# Mutating a nanobody against Protein U

A strand proline, flanked by leucine and phenylalanine, lies at the heart of this site on Protein U from *Myxococcus xanthus*. Every structure and binding outcome here is predicted by computation, not measured.

Target sequence: ATATANLNVTANVGGACSIGSGAGGGTLNFGTYDPVVVNSALGVDLFGTGSLSVQCTLLSTAVITLGQGLYPAAGSTAAVPLRRMRNAASTDYLSYFLYMDVTRLIAWGNTSGTGLPFLGLGLPVPVQVYGTVPRGQNVPSGTYNDTVVATITF

Starting nanobody: QLQLVESGGGLVQAGGSLRLSCTASGSYYLMGWFRQGPGKEREFVAVINSVQGFIYYVDSVKGRFTISRDNAKNTLYLQMNSLKSEDTAVYYCAALVRRGEVYSYWGKGTRVTVSS

Computed backbone of the complex, before any changes:
């Protein structure tokens, strides 16, 4: 003879996301900006790409936003950031833009309406940050840096 | 309201092929295929993120399934080759949009049954 009983097993899974550095350790390095020839007013823009690693629970929706940076230009807003990198040795600035799309048409802002929509796949996903340093900026030599905070809201 | 219409499901023998279609109205940040097998949780199968320029597959379908999109017909495809019994599931088309807030839209699903 045998006897049996049922055990009800339950769990609750809340929506959750994490965001961190992707390939390149959380750095978008544009390389060398040449204000005299290559990236002069008659030259071409300088492009760069950074990467984030984003994971959300399966099917969760979220928005990834990018802050205005440490040195926003006058008139910069969360919705329309005017980002600048600063010379390490001076108060000189190099303007740049961050885009969410591969064609660099959709600026990446810091509001829900200007951030990147995201859908959780339940595993880490590389998310690209497309950058442009416009040509025609007459700036002193040196290393230019900025820091931008990436936030995921879910 | 965004509308997603799936087609192409059916019964197929193991090793066979099927092509799923999803016709959508509107623009999206991402489209993809998800599936739920008998007694299993829903899982992602393949996604296209046209904005970011990436395609992702779950490991179990890599090399066998191909996701693609025909922008002129606004149609998402999933070509499923070398089908296995574990591919038996209801397949859902999904799209990610922003209309004020961000949300996902889902089709009603199309059933794929792979017989051995």
């Amino acid at each position: 003879a045998t006897a049996t009983a049922n055990l009800n097993v339950t769990a609750n899974v809340g929506g959750a996301c994490s965001i961190g550095s992707g390939a390149g350790g959380g750095t978008l390095n544009f390389g060398t900006y040449d204000p005299v020839v290559v990236n002069s007013a008659l030259g071409v823009d300088l492009f760069g790409t950074g990467s984030l690693s984003v994971q959300c629970t399966l099917l969760s929706t979220a928005v990834i936003t990018l802050g205005q940076g440490l040195y926003p230009a006058a008139g910069s807003t969360a919705a329309v950031p005017l980002r600048r990198m600063r010379n390490a040795a001076s108060t000189d600035y190099l303007s740049y833009f961050l885009y969410m799309d591969v064609t660099r048409l959709i600026a990446w802002g810091n509001t829900s309406g200007t951030g990147l929509p995201f859908l959780g796949l339940g595993l880490p996903v590389p998310v690209q940050v497309y950058g442009t340093v416009p040509r025609g900026q007459n700036v002193p030599s040196g290393t230019y840096n900025d820091t931008v905070v990436a936030t995921i809201t879910f | 309201q965004l509308q997603l219409v799936e087609s192409g499901g059916g019964l197929v023998q193991a090793g066979g092929s099927l092509r799923l279609s999803c016709t959508a109205s509107g623009s999206y940040y991402l489209m993809g295929w998800f599936r739920q097998g008998p007694g299993k949780e829903r899982e992602f199968v393949a996604v296209i993120n046209s904005v970011q320029g990436f395609i992702y597959y779950v490991d179990s379908v890599k090399g066998r399934f191909t996701i693609s999109r025909d922008n002129a017909k606004n149609t998402l495809y999933l070509q499923m080759n070398s089908l296995k019994s574990e591919d038996t599931a209801v397949y859902y088309c999904a799209a990610l949009v922003r209309r004020g807030e961000v949300y996902s839209y889902w089709g009603k699903g199309t059933r794929v049954t792979v017989s051995s």

Numbering is sequential along each chain, with no antibody scheme. The proline is target Pro117, initially touched by binder Tyr29, Leu96, Arg98 and Val102. Each trial mutates the best design so far and is compared with it; mutations are kept only where stated.

## Leu30Trp

Binder Leu30 grazes target Leu119. What does a larger tryptophan do?

Predicted binding is about unchanged. Trp30 hydrogen-bonds to the target's Pro117 backbone and rests against Phe118 and Leu119, but losses elsewhere may offset this.

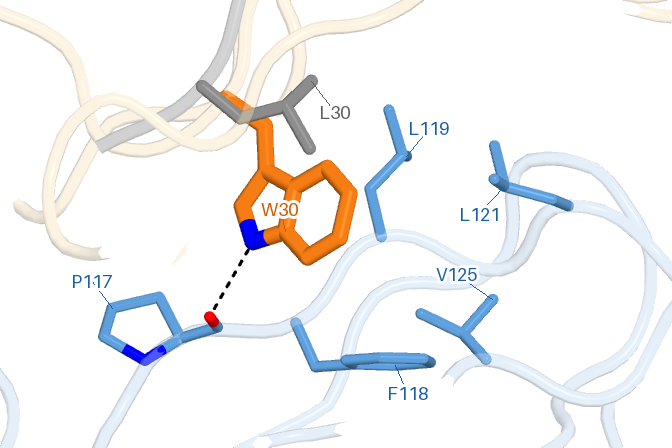
Leu30Trp near target Pro117, Phe118 and Leu119, with the old side chain gray, the new orange and target residues blue. Only one of the repeated predictions is pictured each time, with dashes for its possible hydrogen bonds; the text goes by what most predictions agree on, which may be fewer bonds.

## Val102Gln

Binder Val102 nestles against target Thr61, Val63 and Pro117. How does glutamine compare?

The design is expected to be a much weaker binder. Of those partners only Pro117 remains, suggesting that a long polar side chain suits this largely nonpolar patch poorly.

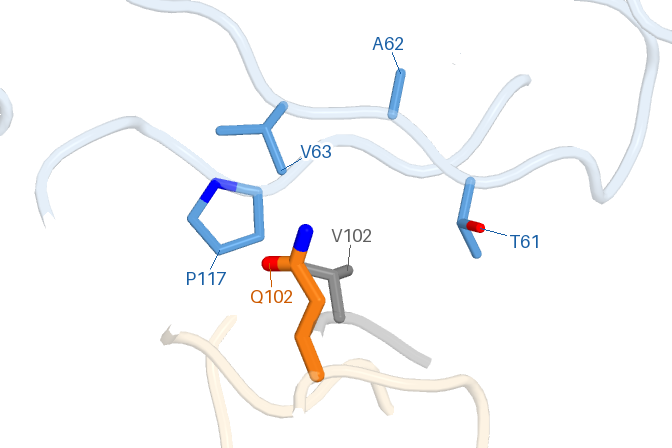
Val102Gln beside target Thr61, Val63 and Pro117.

## Tyr29Trp

Binder Tyr29 leans on target Pro117. What follows from enlarging its ring?

By the model, the design is about as likely to bind. Trp29 adds target Met100 and Ile106, while binder Val51 loses Met100, so contacts may simply be redistributed.

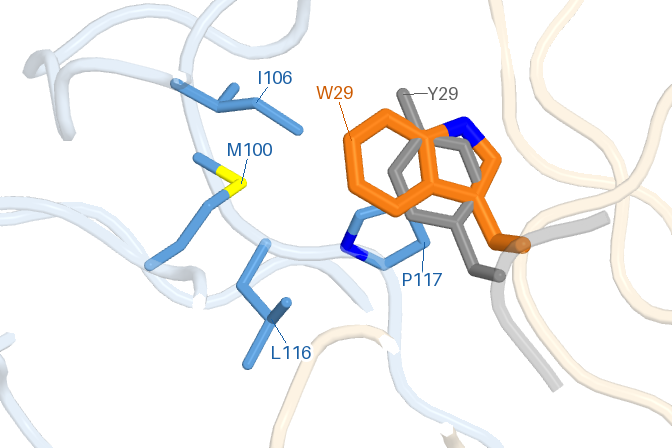
Tyr29Trp with target Met100, Ile106 and Pro117.

## Arg98Thr

Binder Arg98 hydrogen-bonds to the target's loop backbone at Ser112, Gly113 and Gly115, and touches Pro117. What happens with threonine?

Predicted binding is greatly reduced. Thr98 retains only the Pro117 contact, probably being too short to reach the loop.

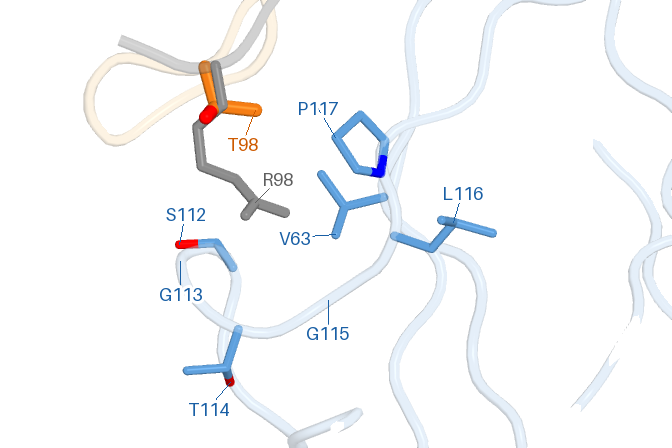
Arg98Thr near target Ser112 through Pro117.

## Tyr29Phe/Phe54Gln

Binder Tyr29 contacts target Pro117, and binder Phe54 brushes target Pro126. How does replacing both fare?

The pair is computed to be unfavorable. Phe29 keeps Pro117, Gln54 only skims target Pro126 and Gln128, and contacts shift elsewhere. Neither mutation can be singled out.

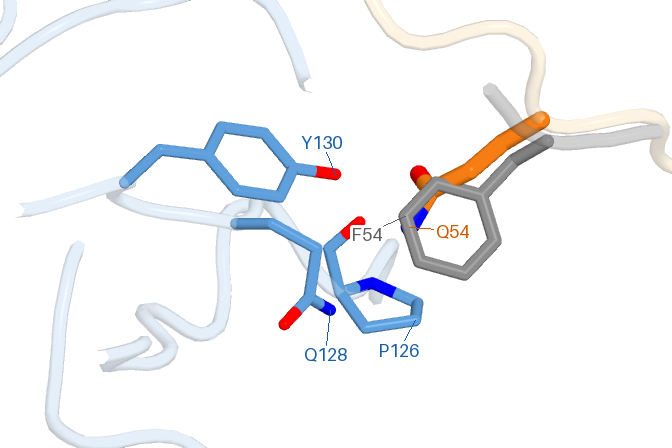
Phe54Gln beside target Pro126, Gln128 and Tyr130.

## Arg98Ala

What if binder Arg98, bonded to the target's Ser112–Gly115 loop, becomes alanine?

The model makes this design far less likely to bind. Ala98 still touches target Pro117, but a methyl group cannot form hydrogen bonds, which likely explains the drop.

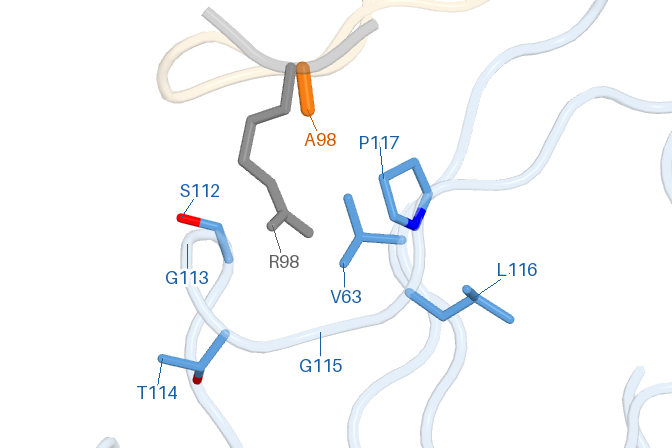
Arg98Ala with target Ser112 through Pro117.

## Ser50Val

Binder Ser50 has no consistent target contact. What does valine do here?

Predicted binding is slightly improved, and Ser50Val is kept. Val50 has no lasting contact either, though binder Tyr56 now reaches target Leu121. Any benefit is presumably indirect.

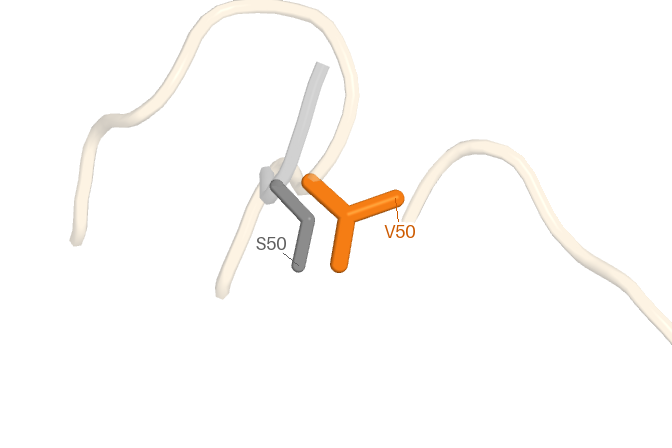
Ser50Val, with no target residue near enough to draw.

## Leu30Trp alongside Val50

Binder Leu30 still only grazes target Leu119. How does tryptophan fare with Val50 present?

Predicted binding is again essentially unchanged. Trp30 engages target Pro117, Phe118 and Leu119 as before, perhaps balanced by hydrogen bonds lost at binder Val51 and Gln52.

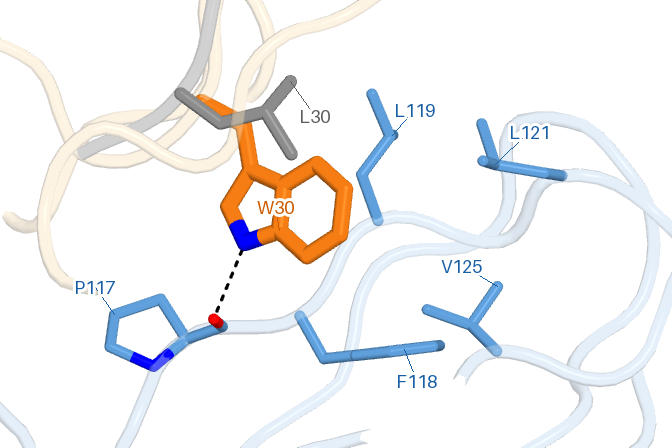
Leu30Trp beside target Pro117, Phe118 and Leu119.

## Leu30Trp/Ser104Leu

Binder Leu30 lightly touches target Leu119, and binder Ser104 skims target Thr61 and Leu119. What comes of enlarging both?

The design is expected to be a stronger binder, and both mutations are kept. Trp30 bonds to the target's Pro117 backbone and meets Phe118, and both new side chains press on Leu119. Since Leu30Trp alone made little difference, Leu104 probably supplies the gain by burying nonpolar surface, alone or together with Trp30.

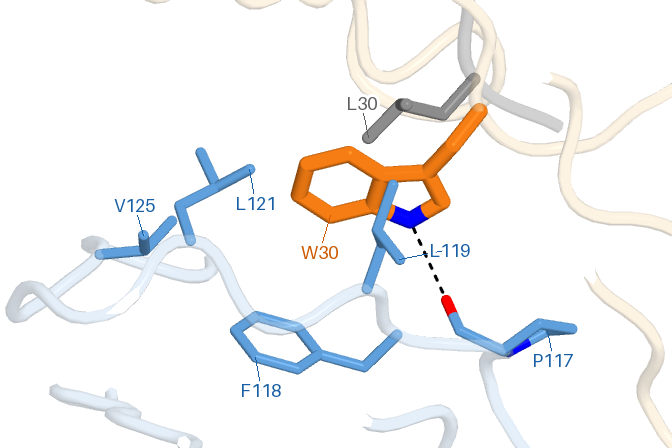
Leu30Trp with target Pro117, Phe118, Leu119 and Leu121.

## Arg99Asp

Binder Arg99 makes no sustained target contact. What does reversing its charge do?

The mutation is computed to be roughly neutral. A few contacts appear elsewhere, but Asp99 also stays off the target, which may explain the tolerance.

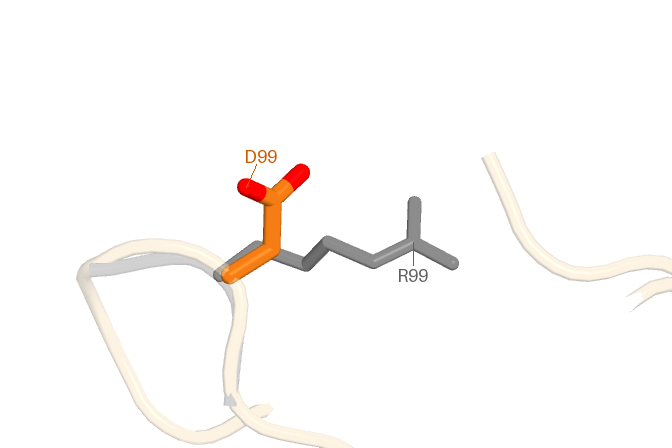
Arg99Asp, with no target residue within drawing range.

## Gln52Trp/Leu96Ser

Binder Gln52 hydrogen-bonds to the target backbone at Met100 and Gln128, while binder Leu96 lies against target Thr61 and Pro117 through Leu119. What happens when both change?

Predicted binding is sharply reduced. The model finds no reliable placement for the nanobody, so new contacts cannot be read. Losing the amide's hydrogen bonds, the leucine's nonpolar packing or both could be responsible.

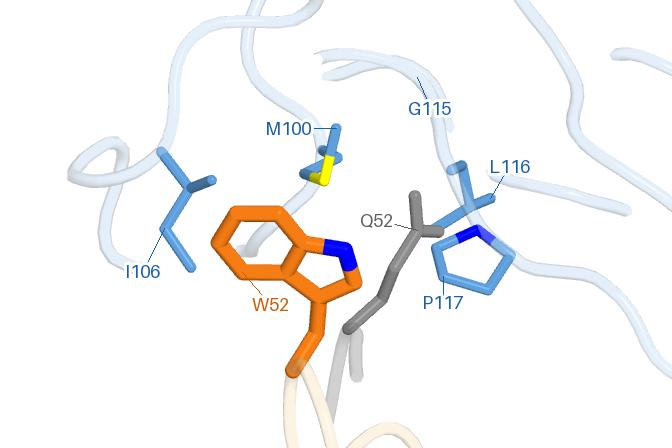
Gln52Trp near target Met100, Ile106 and Leu116, with the old binder overlaid on the new pose.

## Arg98Leu

Binder Arg98 still bonds to the target's Ser112–Gly115 loop and touches Pro117. How does leucine compare?

A weaker binder is expected. Leu98 keeps Pro117 but makes no loop bonds, so nonpolar bulk seems an inadequate substitute.

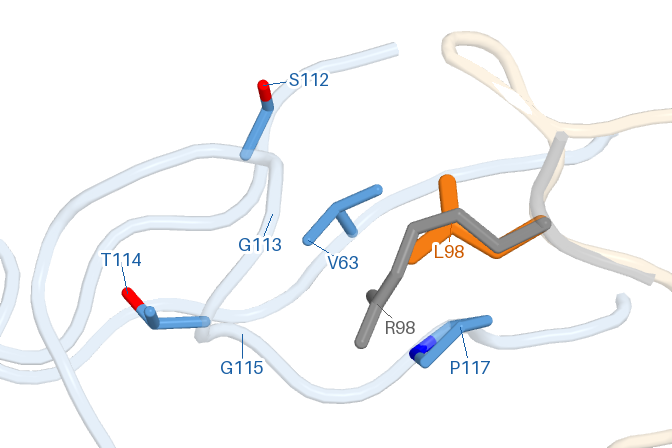
Arg98Leu near target Ser112, Gly113, Gly115 and Pro117.

## Arg98Val

What if branched valine replaces binder Arg98 beside that same target loop and proline?

The design is less likely to bind, by the model. Val98 touches only target Pro117, again pointing to the missing hydrogen bonds.

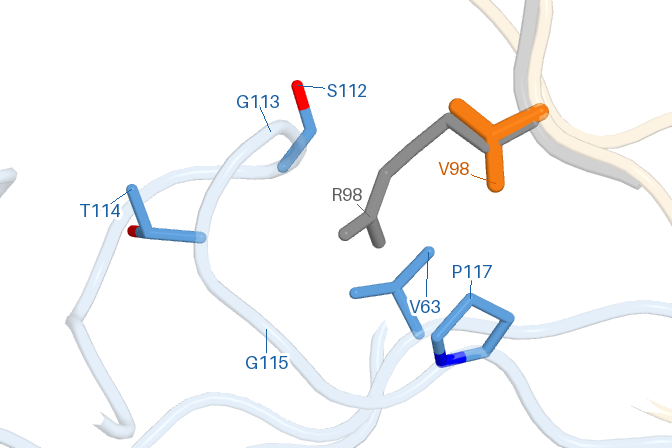
Arg98Val beside target Ser112, Gly113, Gly115 and Pro117.

## Arg98Tyr

What if aromatic tyrosine replaces binder Arg98, the target loop's hydrogen-bond partner?

Predicted binding is about unchanged. Tyr98 lies against target Ser112 and Gly113 and hydrogen-bonds to both, the latter through its backbone. Reaching the loop with a polar tip appears to matter more than positive charge.

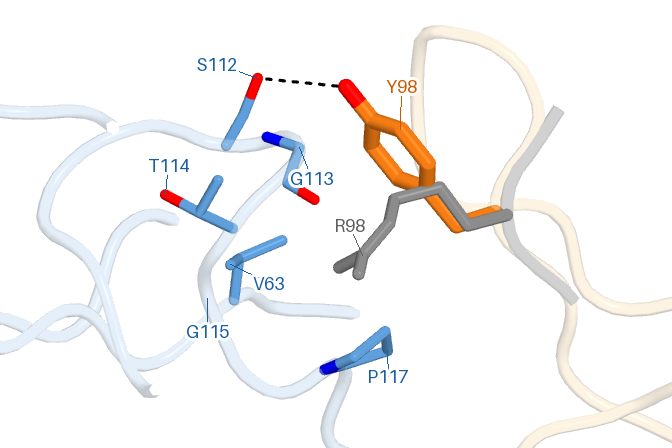
Arg98Tyr with target Ser112, Gly113, Gly115 and Pro117.

## Tyr29Phe/Gln52Asn

Binder Tyr29 touches target Pro117; binder Gln52 bonds to target Met100 and Gln128 and contacts Tyr130. What do two conservative mutations do?

Together they are computed to be unfavorable. Phe29 keeps Pro117, while Asn52 keeps only Tyr130. The shorter amide probably cannot reach the target backbone, although Tyr29Phe may also contribute.

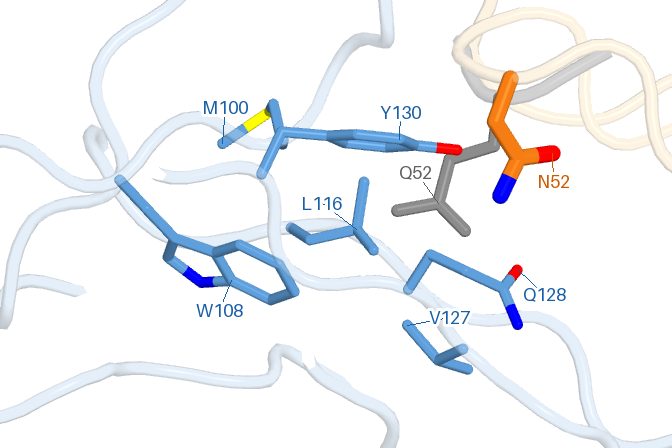
Gln52Asn near target Met100, Gln128 and Tyr130.

## Asn49Glu

Binder Asn49 has no regular partner on the target. How does glutamate fare?

Predicted binding is improved, and Asn49Glu is kept. Glu49 merely brushes target Leu116, while binder Trp30 gains target Leu121. These small changes do not clearly explain the result.

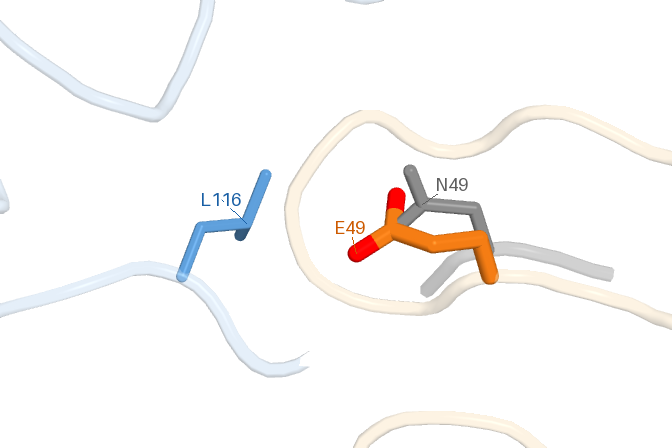
Asn49Glu beside target Leu116.

## Val51Phe/Val102Met

Binder Val51 contacts target Met100, Asp101 and Leu116; binder Val102 contacts target Thr61, Val63 and Pro117. What do larger side chains bring?

The design is expected to bind more weakly. Phe51 adds target Ile106, Pro117 and a backbone hydrogen bond with the target's own Val102. However, binder Met102 loses Thr61, and binder Arg98 loses Pro117 and its bonds to target Gly113 and Gly115. Bulk at either position may displace the arginine.

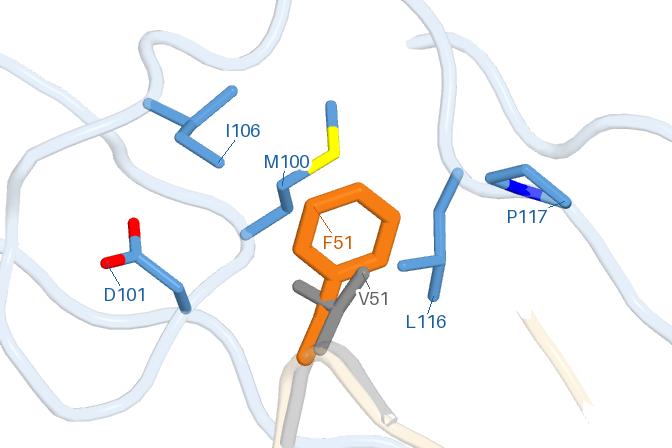
Val51Phe with target Met100, Asp101, Ile106, Leu116 and Pro117.

## Arg98Gln/Val102Phe

Binder Arg98 bonds to the target loop, and binder Val102 sits against target Thr61, Val63 and Pro117. How do glutamine and phenylalanine compare?

Predicted binding is reduced. Gln98 only grazes target Ser112, Phe102 loses Thr61, and binder Leu96 leaves target Pro117 through Leu119. Lost loop bonds and crowding by the ring are both plausible causes.

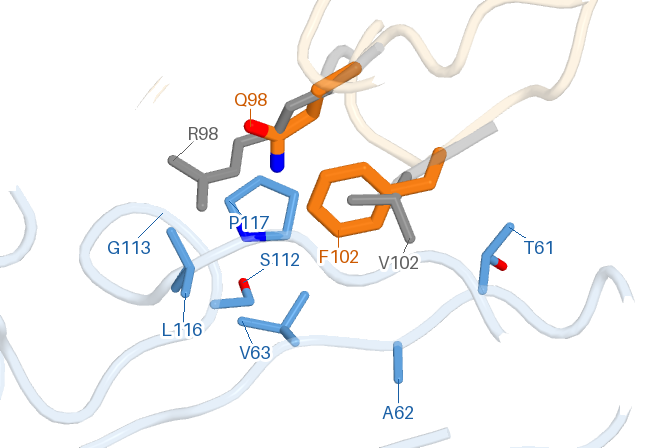
Arg98Gln/Val102Phe near target Thr61, Val63, Ser112 and Pro117.

## Leu30Trp/Asn49Glu/Ser50Val/Ser104Leu

The best design overall carries these four mutations. It is expected to be a far stronger binder than the starting nanobody, and its interface is confidently predicted.

Final sequence: QLQLVESGGGLVQAGGSLRLSCTASGSYYWMGWFRQGPGKEREFVAVIEVVQGFIYYVDSVKGRFTISRDNAKNTLYLQMNSLKSEDTAVYYCAALVRRGEVYLYWGKGTRVTVSS

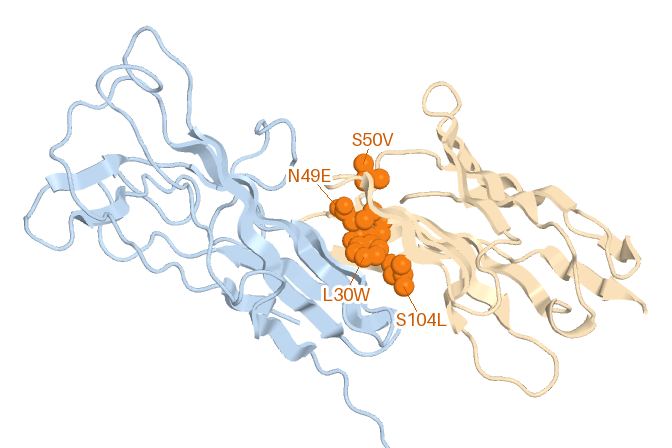
The final complex, with the target pale blue, the binder pale orange and the mutated side chains as orange spheres.

## What Protein U wants from a binder

The predictions favor nonpolar cover over target Pro117, Phe118, Leu119 and Leu121. Binder Tyr29, Trp30, Leu96 and Leu104 cover the strand, while binder Phe44, Val47 and Tyr56 meet Leu121. Binder Phe34, Leu104 and Trp106 extend this cover to target Leu59.

They also favor polar side chains long enough to reach the target backbone: arginine or tyrosine at binder position 98, and probably glutamine at 52. Compact valine suits binder position 102. Valine at 50 helps slightly and glutamate at 49 more clearly, apparently indirectly.

The predictions argue against short or nonpolar residues at binder position 98, glutamine at 102, enlarging 51 and 102 together, and Gln52Trp/Leu96Ser. Both pairs containing Tyr29Phe also fare worse, though its own effect is untested. Judge any added contact against what the rest of the interface gives up.